Mutations in a minibinder against a PaaI family thioesterase

The target is a PaaI family thioesterase with this sequence: MADDKVTLVRQFIEGMPHSRALDLRVEYLEDGVSEISMPYDPKLVGDPATGVIHGGAVSALMDTSGGAAVMSHPTDSLGTATLDLRIDYMRPATPGQRITARAECYHVTRSIAFVRAVATDEDRDRPVATATGAFTLERPKKSEDQA

The starting minibinder has this sequence: SDEEIARRAKRVAERQGEPVARVYAAAMAAGKKEGDDLRDSLRLALNMMRMMVFDEEIEHLLELVQ

In silico complex, binder last:
Amino acid sequence: MADDKVTLVRQFIEGMPHSRALDLRVEYLEDGVSEISMPYDPKLVGDPATGVIHGGAVSALMDTSGGAAVMSHPTDSLGTATLDLRIDYMRPATPGQRITARAECYHVTRSIAFVRAVATDEDRDRPVATATGAFTLERPKKSEDQA
Amino acid sequence: SDEEIARRAKRVAERQGEPVARVYAAAMAAGKKEGDDLRDSLRLALNMMRMMVFDEEIEHLLELVQ
């Protein structure tokens, strides 16, 4: 994958308003694989008694990582949107820990990309959540296309 | 002309702020590296920008290069 495309996808992902709101950081991005992390932010707590982050923040992280994985896949596609994302929440992330989502785009058709993802906190052997889903592929027209 | 569209696209990207301006620059660089002509690079840049912000100029310019 060209370094310029990786730079573009990183700038796009980190520049999106929701990414800035969650303070997302792209840790890895190459050839259909992404790792994106999110710091613990007390404002995202879903259960104040435990300090556990709301599941919606985890789902936003995983969705963004899936889209980034699709955009970094070595196809011509650059536009993508989520069609579905099924998330299994397996345990709460330990409060105070950074959460990382690793996503892989493992299959593409002409118009659909398929992804799998895992979210972990610092205990990398015990997933916080896993996901599978599908994303659209939008291809920019090439100059040879009809008017 | 595509050169006029590029000038307008750069201007709107800069108006929208540094995150959008950086995406415009990165998209144009990626297109040049791949050997894309100017119009293909503009399609890439404008499609990425439209996902970041709503701006009528971005939508108009995208119609001109599609």

The structures and effects on binding described here are computed predictions, presumably sensible estimates, and none has been measured.

The first mutant changes K to R at binder position 33, in helix 2, where the lysine rests against target D4. Predicted binding is essentially unchanged, so the starting design remains the reference. The arginine keeps that contact and forms a salt bridge with D4, to no evident advantage.

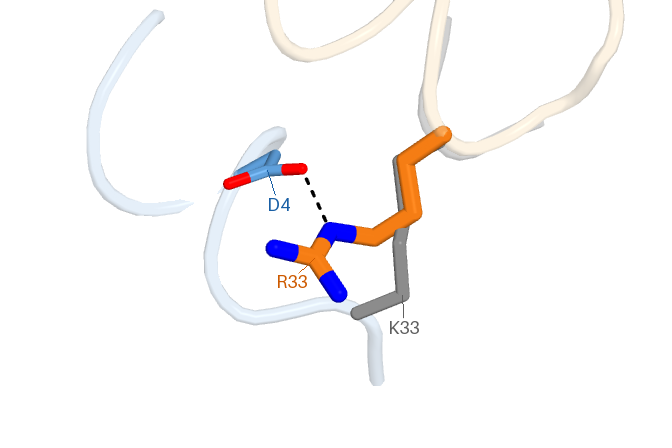
K to R at position 33 beside target D4, with the old side chain gray, the new one orange and the target blue. These views use one predicted model apiece and draw its polar contacts as dashes; a bond that most other predictions lack is treated as absent in the text.

Earlier in helix 2, P to E at position 19 replaces a proline lying against target R20. Predicted binding is reduced, and the binder has no reliable placement. Glutamate could in principle pair with the arginine, but apparently does not make up for the proline's packing or backbone constraint.

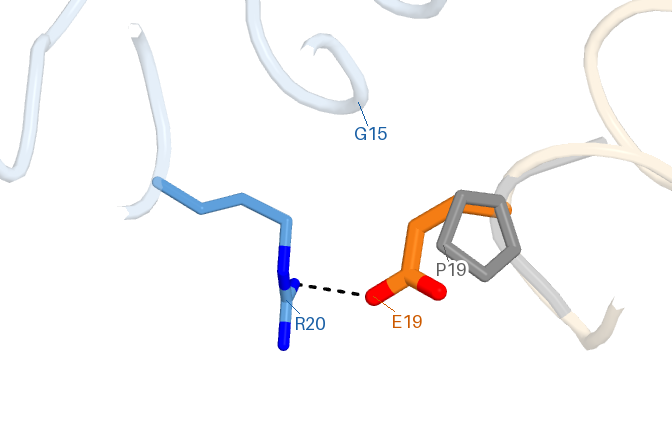
P to E at position 19, with target G15 and R20.

Two helix 3 mutations come together, R to P at position 39 and L to A at position 44. R39 has no stable partner, while L44 touches target L8 and L78. Predicted binding is greatly reduced, leaving no trustworthy complex. Proline may disturb the helix and alanine may leave a hydrophobic gap; either could be responsible.

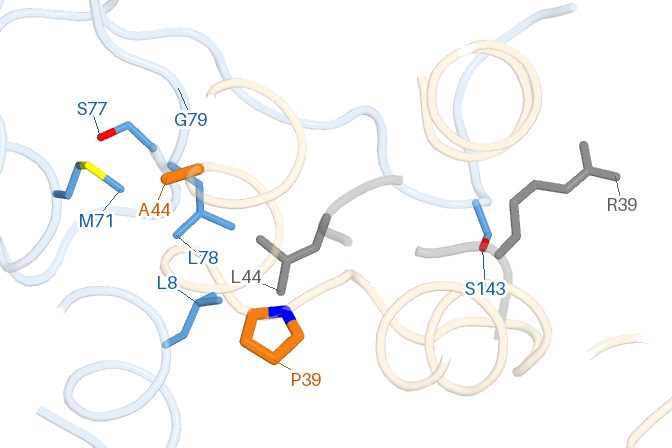
L to A at position 44 and R to P at position 39, overlaid on the reference pose, with target residues including L8, L78 and S143.

The next mutant pairs R to H at position 22, which contacts target Q11, with L to T at position 44, against target L8 and L78. The pair reduces predicted binding, and the docking becomes uncertain. A small polar threonine plausibly suits those leucines poorly, but its effect cannot be separated from the histidine's.

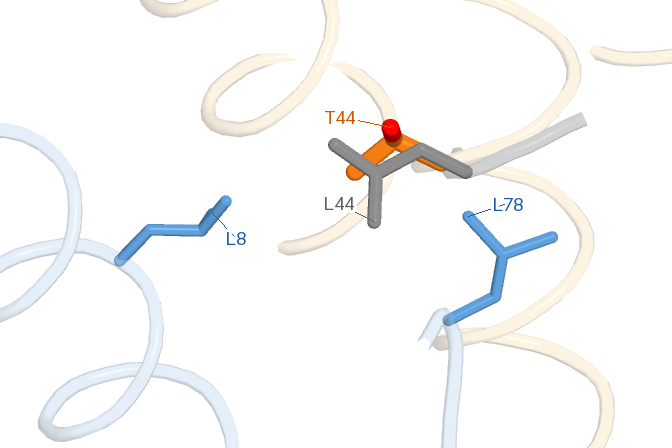
L to T at position 44, with target L8 and L78.

V to R at position 23 comes with D to T at position 36. The valine sits against target Q11 and F12, and the loop aspartate makes no consistent contact. Here predicted binding is sharply reduced, with no dependable pose. A long charged side chain crowding the phenylalanine is a likely cause, though it is not tested alone.

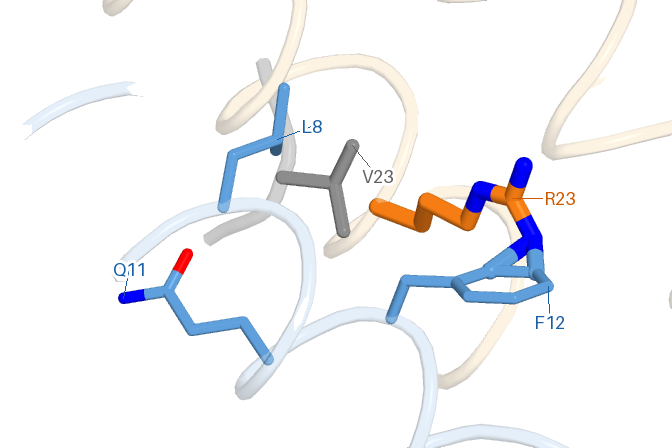
V to R at position 23, with target L8, Q11 and F12.

Neighbouring helix 2 alanines change next, A to K at position 29 and A to V at position 30. A29 only grazes target D4, and A30 rests on it. Predicted binding is greatly improved, and this mutant becomes the reference. K29 forms a salt bridge with target D4, while V30 touches both D4 and L8. Charge pairing and added hydrophobic contact may both contribute.

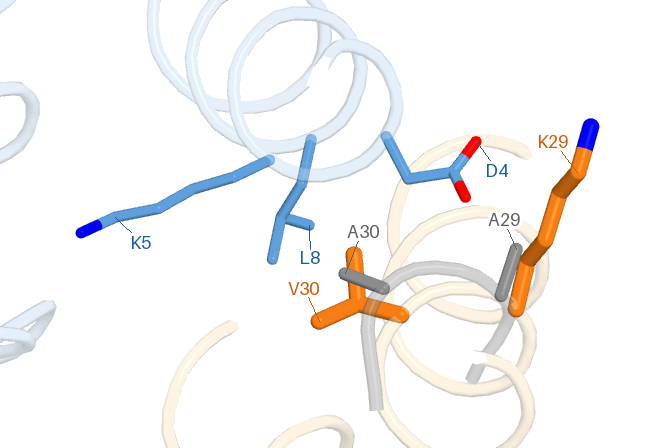
A to K at position 29 and A to V at position 30, with target D4, K5 and L8.

In the loop between helices 2 and 3, D to Y at position 36 removes an aspartate that now forms a salt bridge with target K142. This improves predicted binding, and Y36 joins K29 and V30 in the reference. The tyrosine hydrogen bonds to target D76 and lies against D76, L78 and P140, while binder D40 gains a hydrogen bond to the target K141 backbone. A ring with a polar tip seems well matched to this mixed surface.

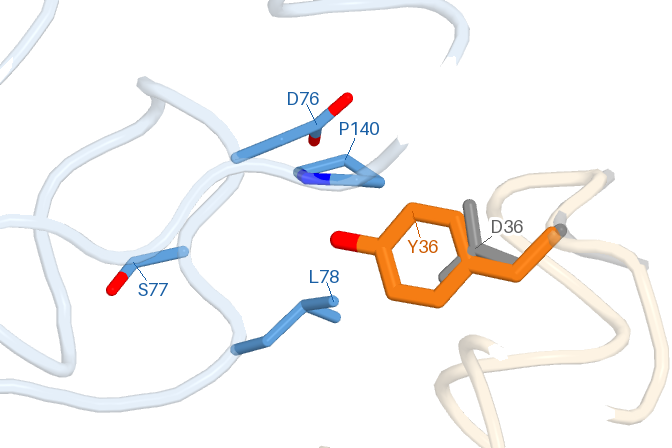
D to Y at position 36, the old binder overlaid on the new pose, with target D76, S77, L78 and P140.

D to F at position 40 and N to L at position 47 both lie in helix 3. Besides bonding to target K141, D40 touches L78 and P140; N47 hydrogen bonds to target E138 and the L78 backbone. Predicted binding is strongly reduced, and the binder cannot be placed with confidence. Neither new side chain can make those hydrogen bonds, which probably matters, although each mutation's share is unknown.

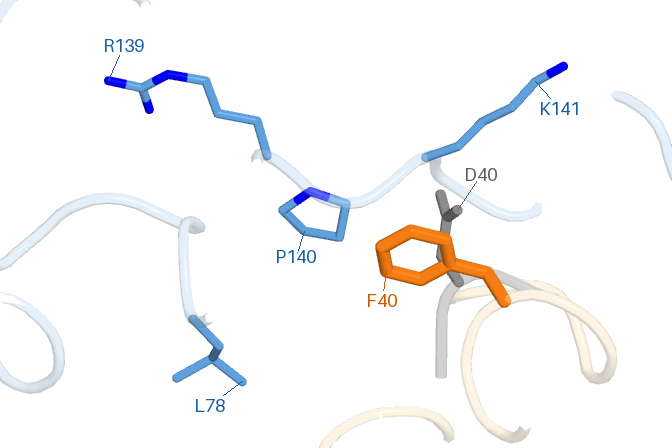
D to F at position 40, with target L78, R139, P140 and K141.

D to S at position 37 alters a loop residue with no lasting target contact. Predicted binding stays about the same, and the mutation is not kept. The serine only brushes target S143, consistent with a peripheral position.

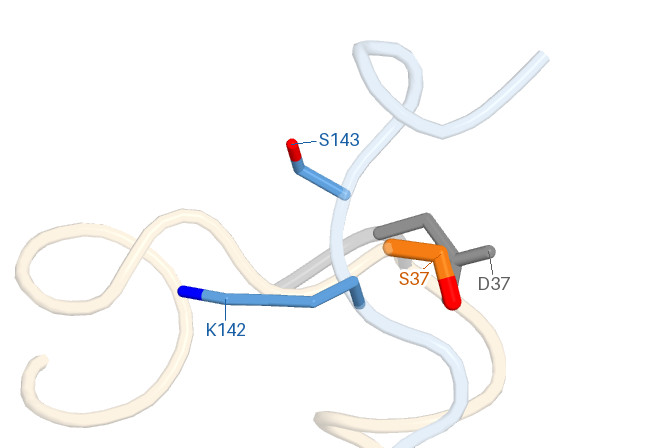
D to S at position 37, with target K142 and S143.

E to R at position 34 reverses a helix 2 charge that sits near the similarly charged target D76. The result is reduced predicted binding. The arginine makes salt bridges with target D4 and D76, but lies against the positive K5, which binder V30 now also touches. Meanwhile binder K29 and K33 both lose their salt bridges with D4, so the new pairings seem to come at the expense of existing ones.

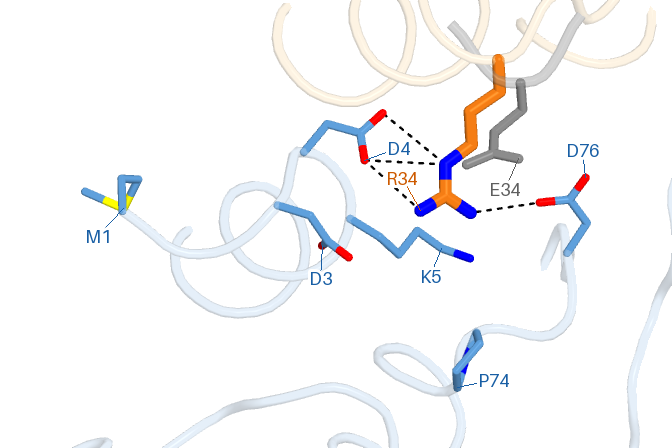
E to R at position 34, with target residues including D4, K5 and D76.

M to Q at position 51, against target F12, is combined with Q to R at position 66, where the binder's terminus just reaches target E138. There is no appreciable change in predicted binding, and the reference stands. Q51 still contacts F12, perhaps because glutamine is similar to methionine in length, while R66 finds no regular partner.

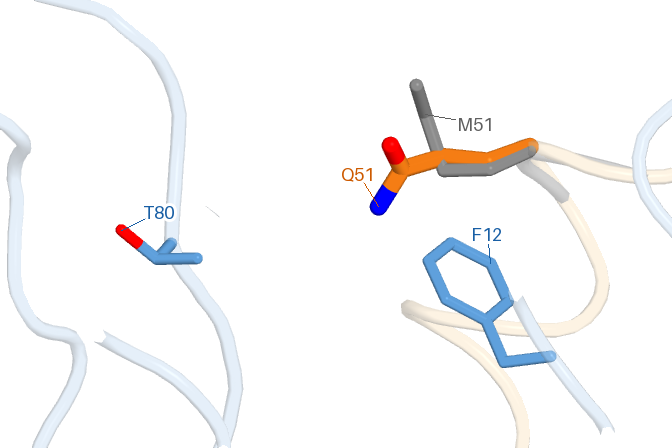
M to Q at position 51, with target F12 and T80.

R to K at position 22 shortens the side chain resting on target Q11 while keeping its charge. Predicted binding is effectively unchanged, and arginine stays. The lysine hardly reaches Q11, suggesting that close packing here is dispensable.

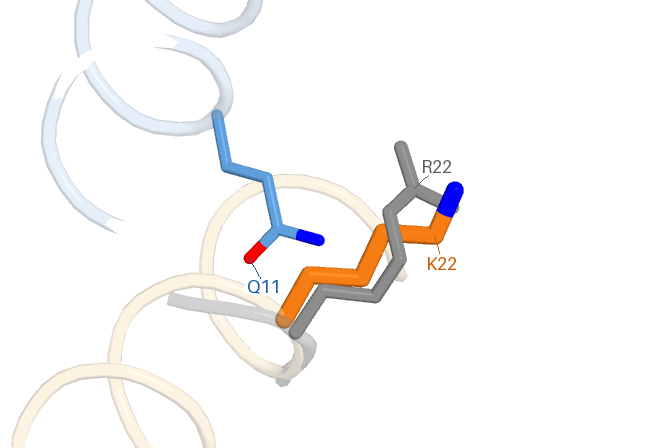
R to K at position 22, with target Q11.

R to H at position 22, now alone, replaces the same contact with target Q11. This time predicted binding is greatly reduced. Histidine skims Q11 much as lysine does, and binder M51 gains contact with target M16, so the contacts do not explain the loss. The result also cautions against blaming T44 for the earlier double mutant.

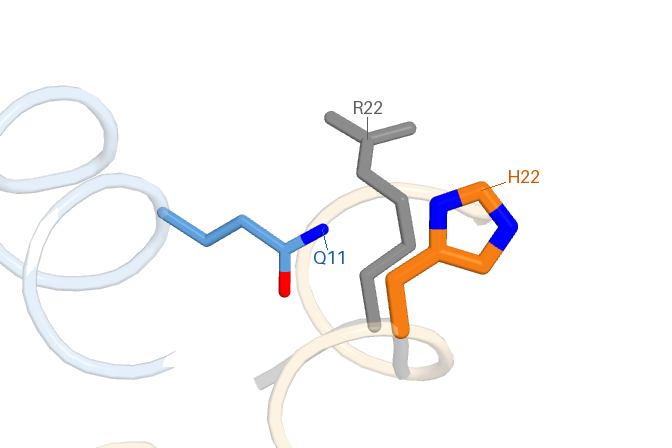
R to H at position 22, with target Q11.

K to T at position 29 accompanies N to H at position 47. K29 pairs with target D4, and N47 bonds to target E138 and the L78 backbone. Together they reduce predicted binding severely. T29 still touches D4 and H47 touches E138, but the salt bridge and hydrogen bonds are gone. Mere contact appears insufficient at one or both sites.

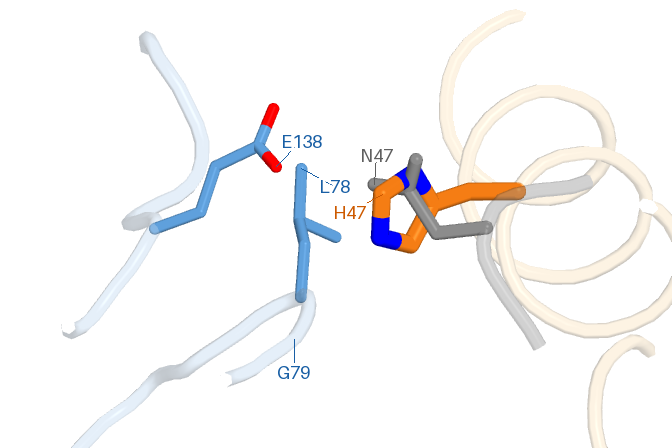
N to H at position 47, with target L78, G79 and E138.

In helix 2, R to E at position 22 is paired with A to T at position 26; the old residues touch target Q11 and L8, respectively. Predicted binding holds roughly level, so the reference is retained. Both new side chains contact Q11 and hydrogen bond to it, T26 stays against L8, and binder M51 reaches target M16. The extra contacts bring no evident net gain.

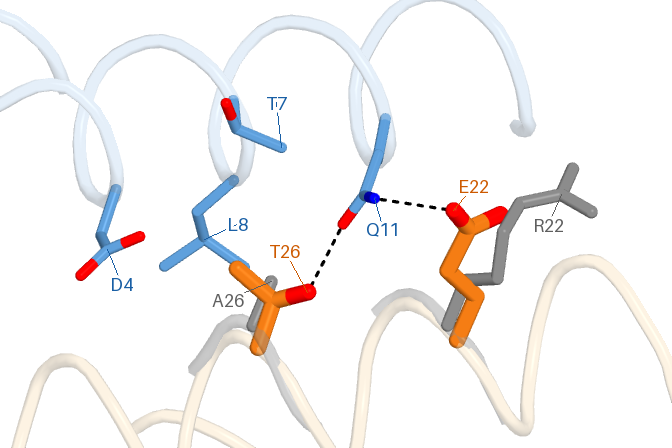
R to E at position 22 and A to T at position 26, with target D4, T7, L8 and Q11.

A to T at position 26 is then made alone, replacing the alanine against target L8. Predicted binding is improved, and the mutation is kept. Threonine preserves the L8 contact and hydrogen bonds to target Q11, its methyl and hydroxyl groups apparently suiting these adjacent nonpolar and polar partners. By comparison, glutamate at position 22 seems to offset this benefit in the preceding mutant.

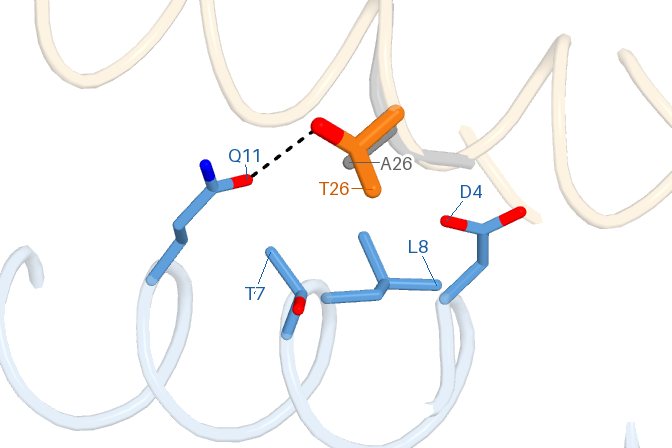
A to T at position 26, with target D4, T7, L8 and Q11.

The best design carries T26, K29, V30 and Y36, with a confidently modelled interface and predicted binding greatly improved over the start: SDEEIARRAKRVAERQGEPVARVYATAMKVGKKEGYDLRDSLRLALNMMRMMVFDEEIEHLLELVQ

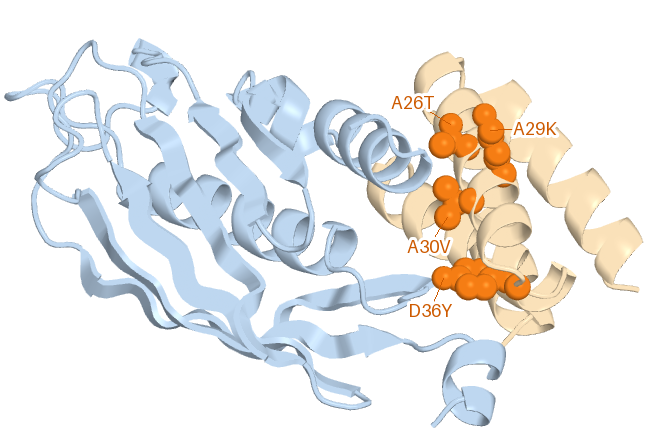
The final complex, with the target pale blue, the binder pale orange and side chains that differ from the start as orange spheres.

The predictions favor a binder that covers the target's hydrophobic L8, F12 and L78 and makes specific polar contacts around them. Binder V23, A27, V30, L44, M48, M51 and M52 supply the nonpolar surface, with glutamine apparently tolerated at 51. Along helix 2, the preferred arrangement has threonine at 26 bonding to target Q11, and positive side chains at 29 and 33 facing target D4, although K29's gain is seen only together with V30. In the loop, tyrosine at 36 spans target D76, L78 and P140. On helix 3, D40 and N47 hydrogen bond to the target backbone, while N47 and R43 engage target E138.

The predictions disfavor glutamate at binder position 19, histidine at 22, where arginine or lysine serves, and arginine at 34, whose new salt bridges appear to displace others. Double mutants argue, less certainly, against charge at 23, proline within helix 3, small side chains at 44, and giving up the polar bonds at 29, 40 and 47. An added contact is most likely to improve predicted binding when the neighbouring interactions survive it.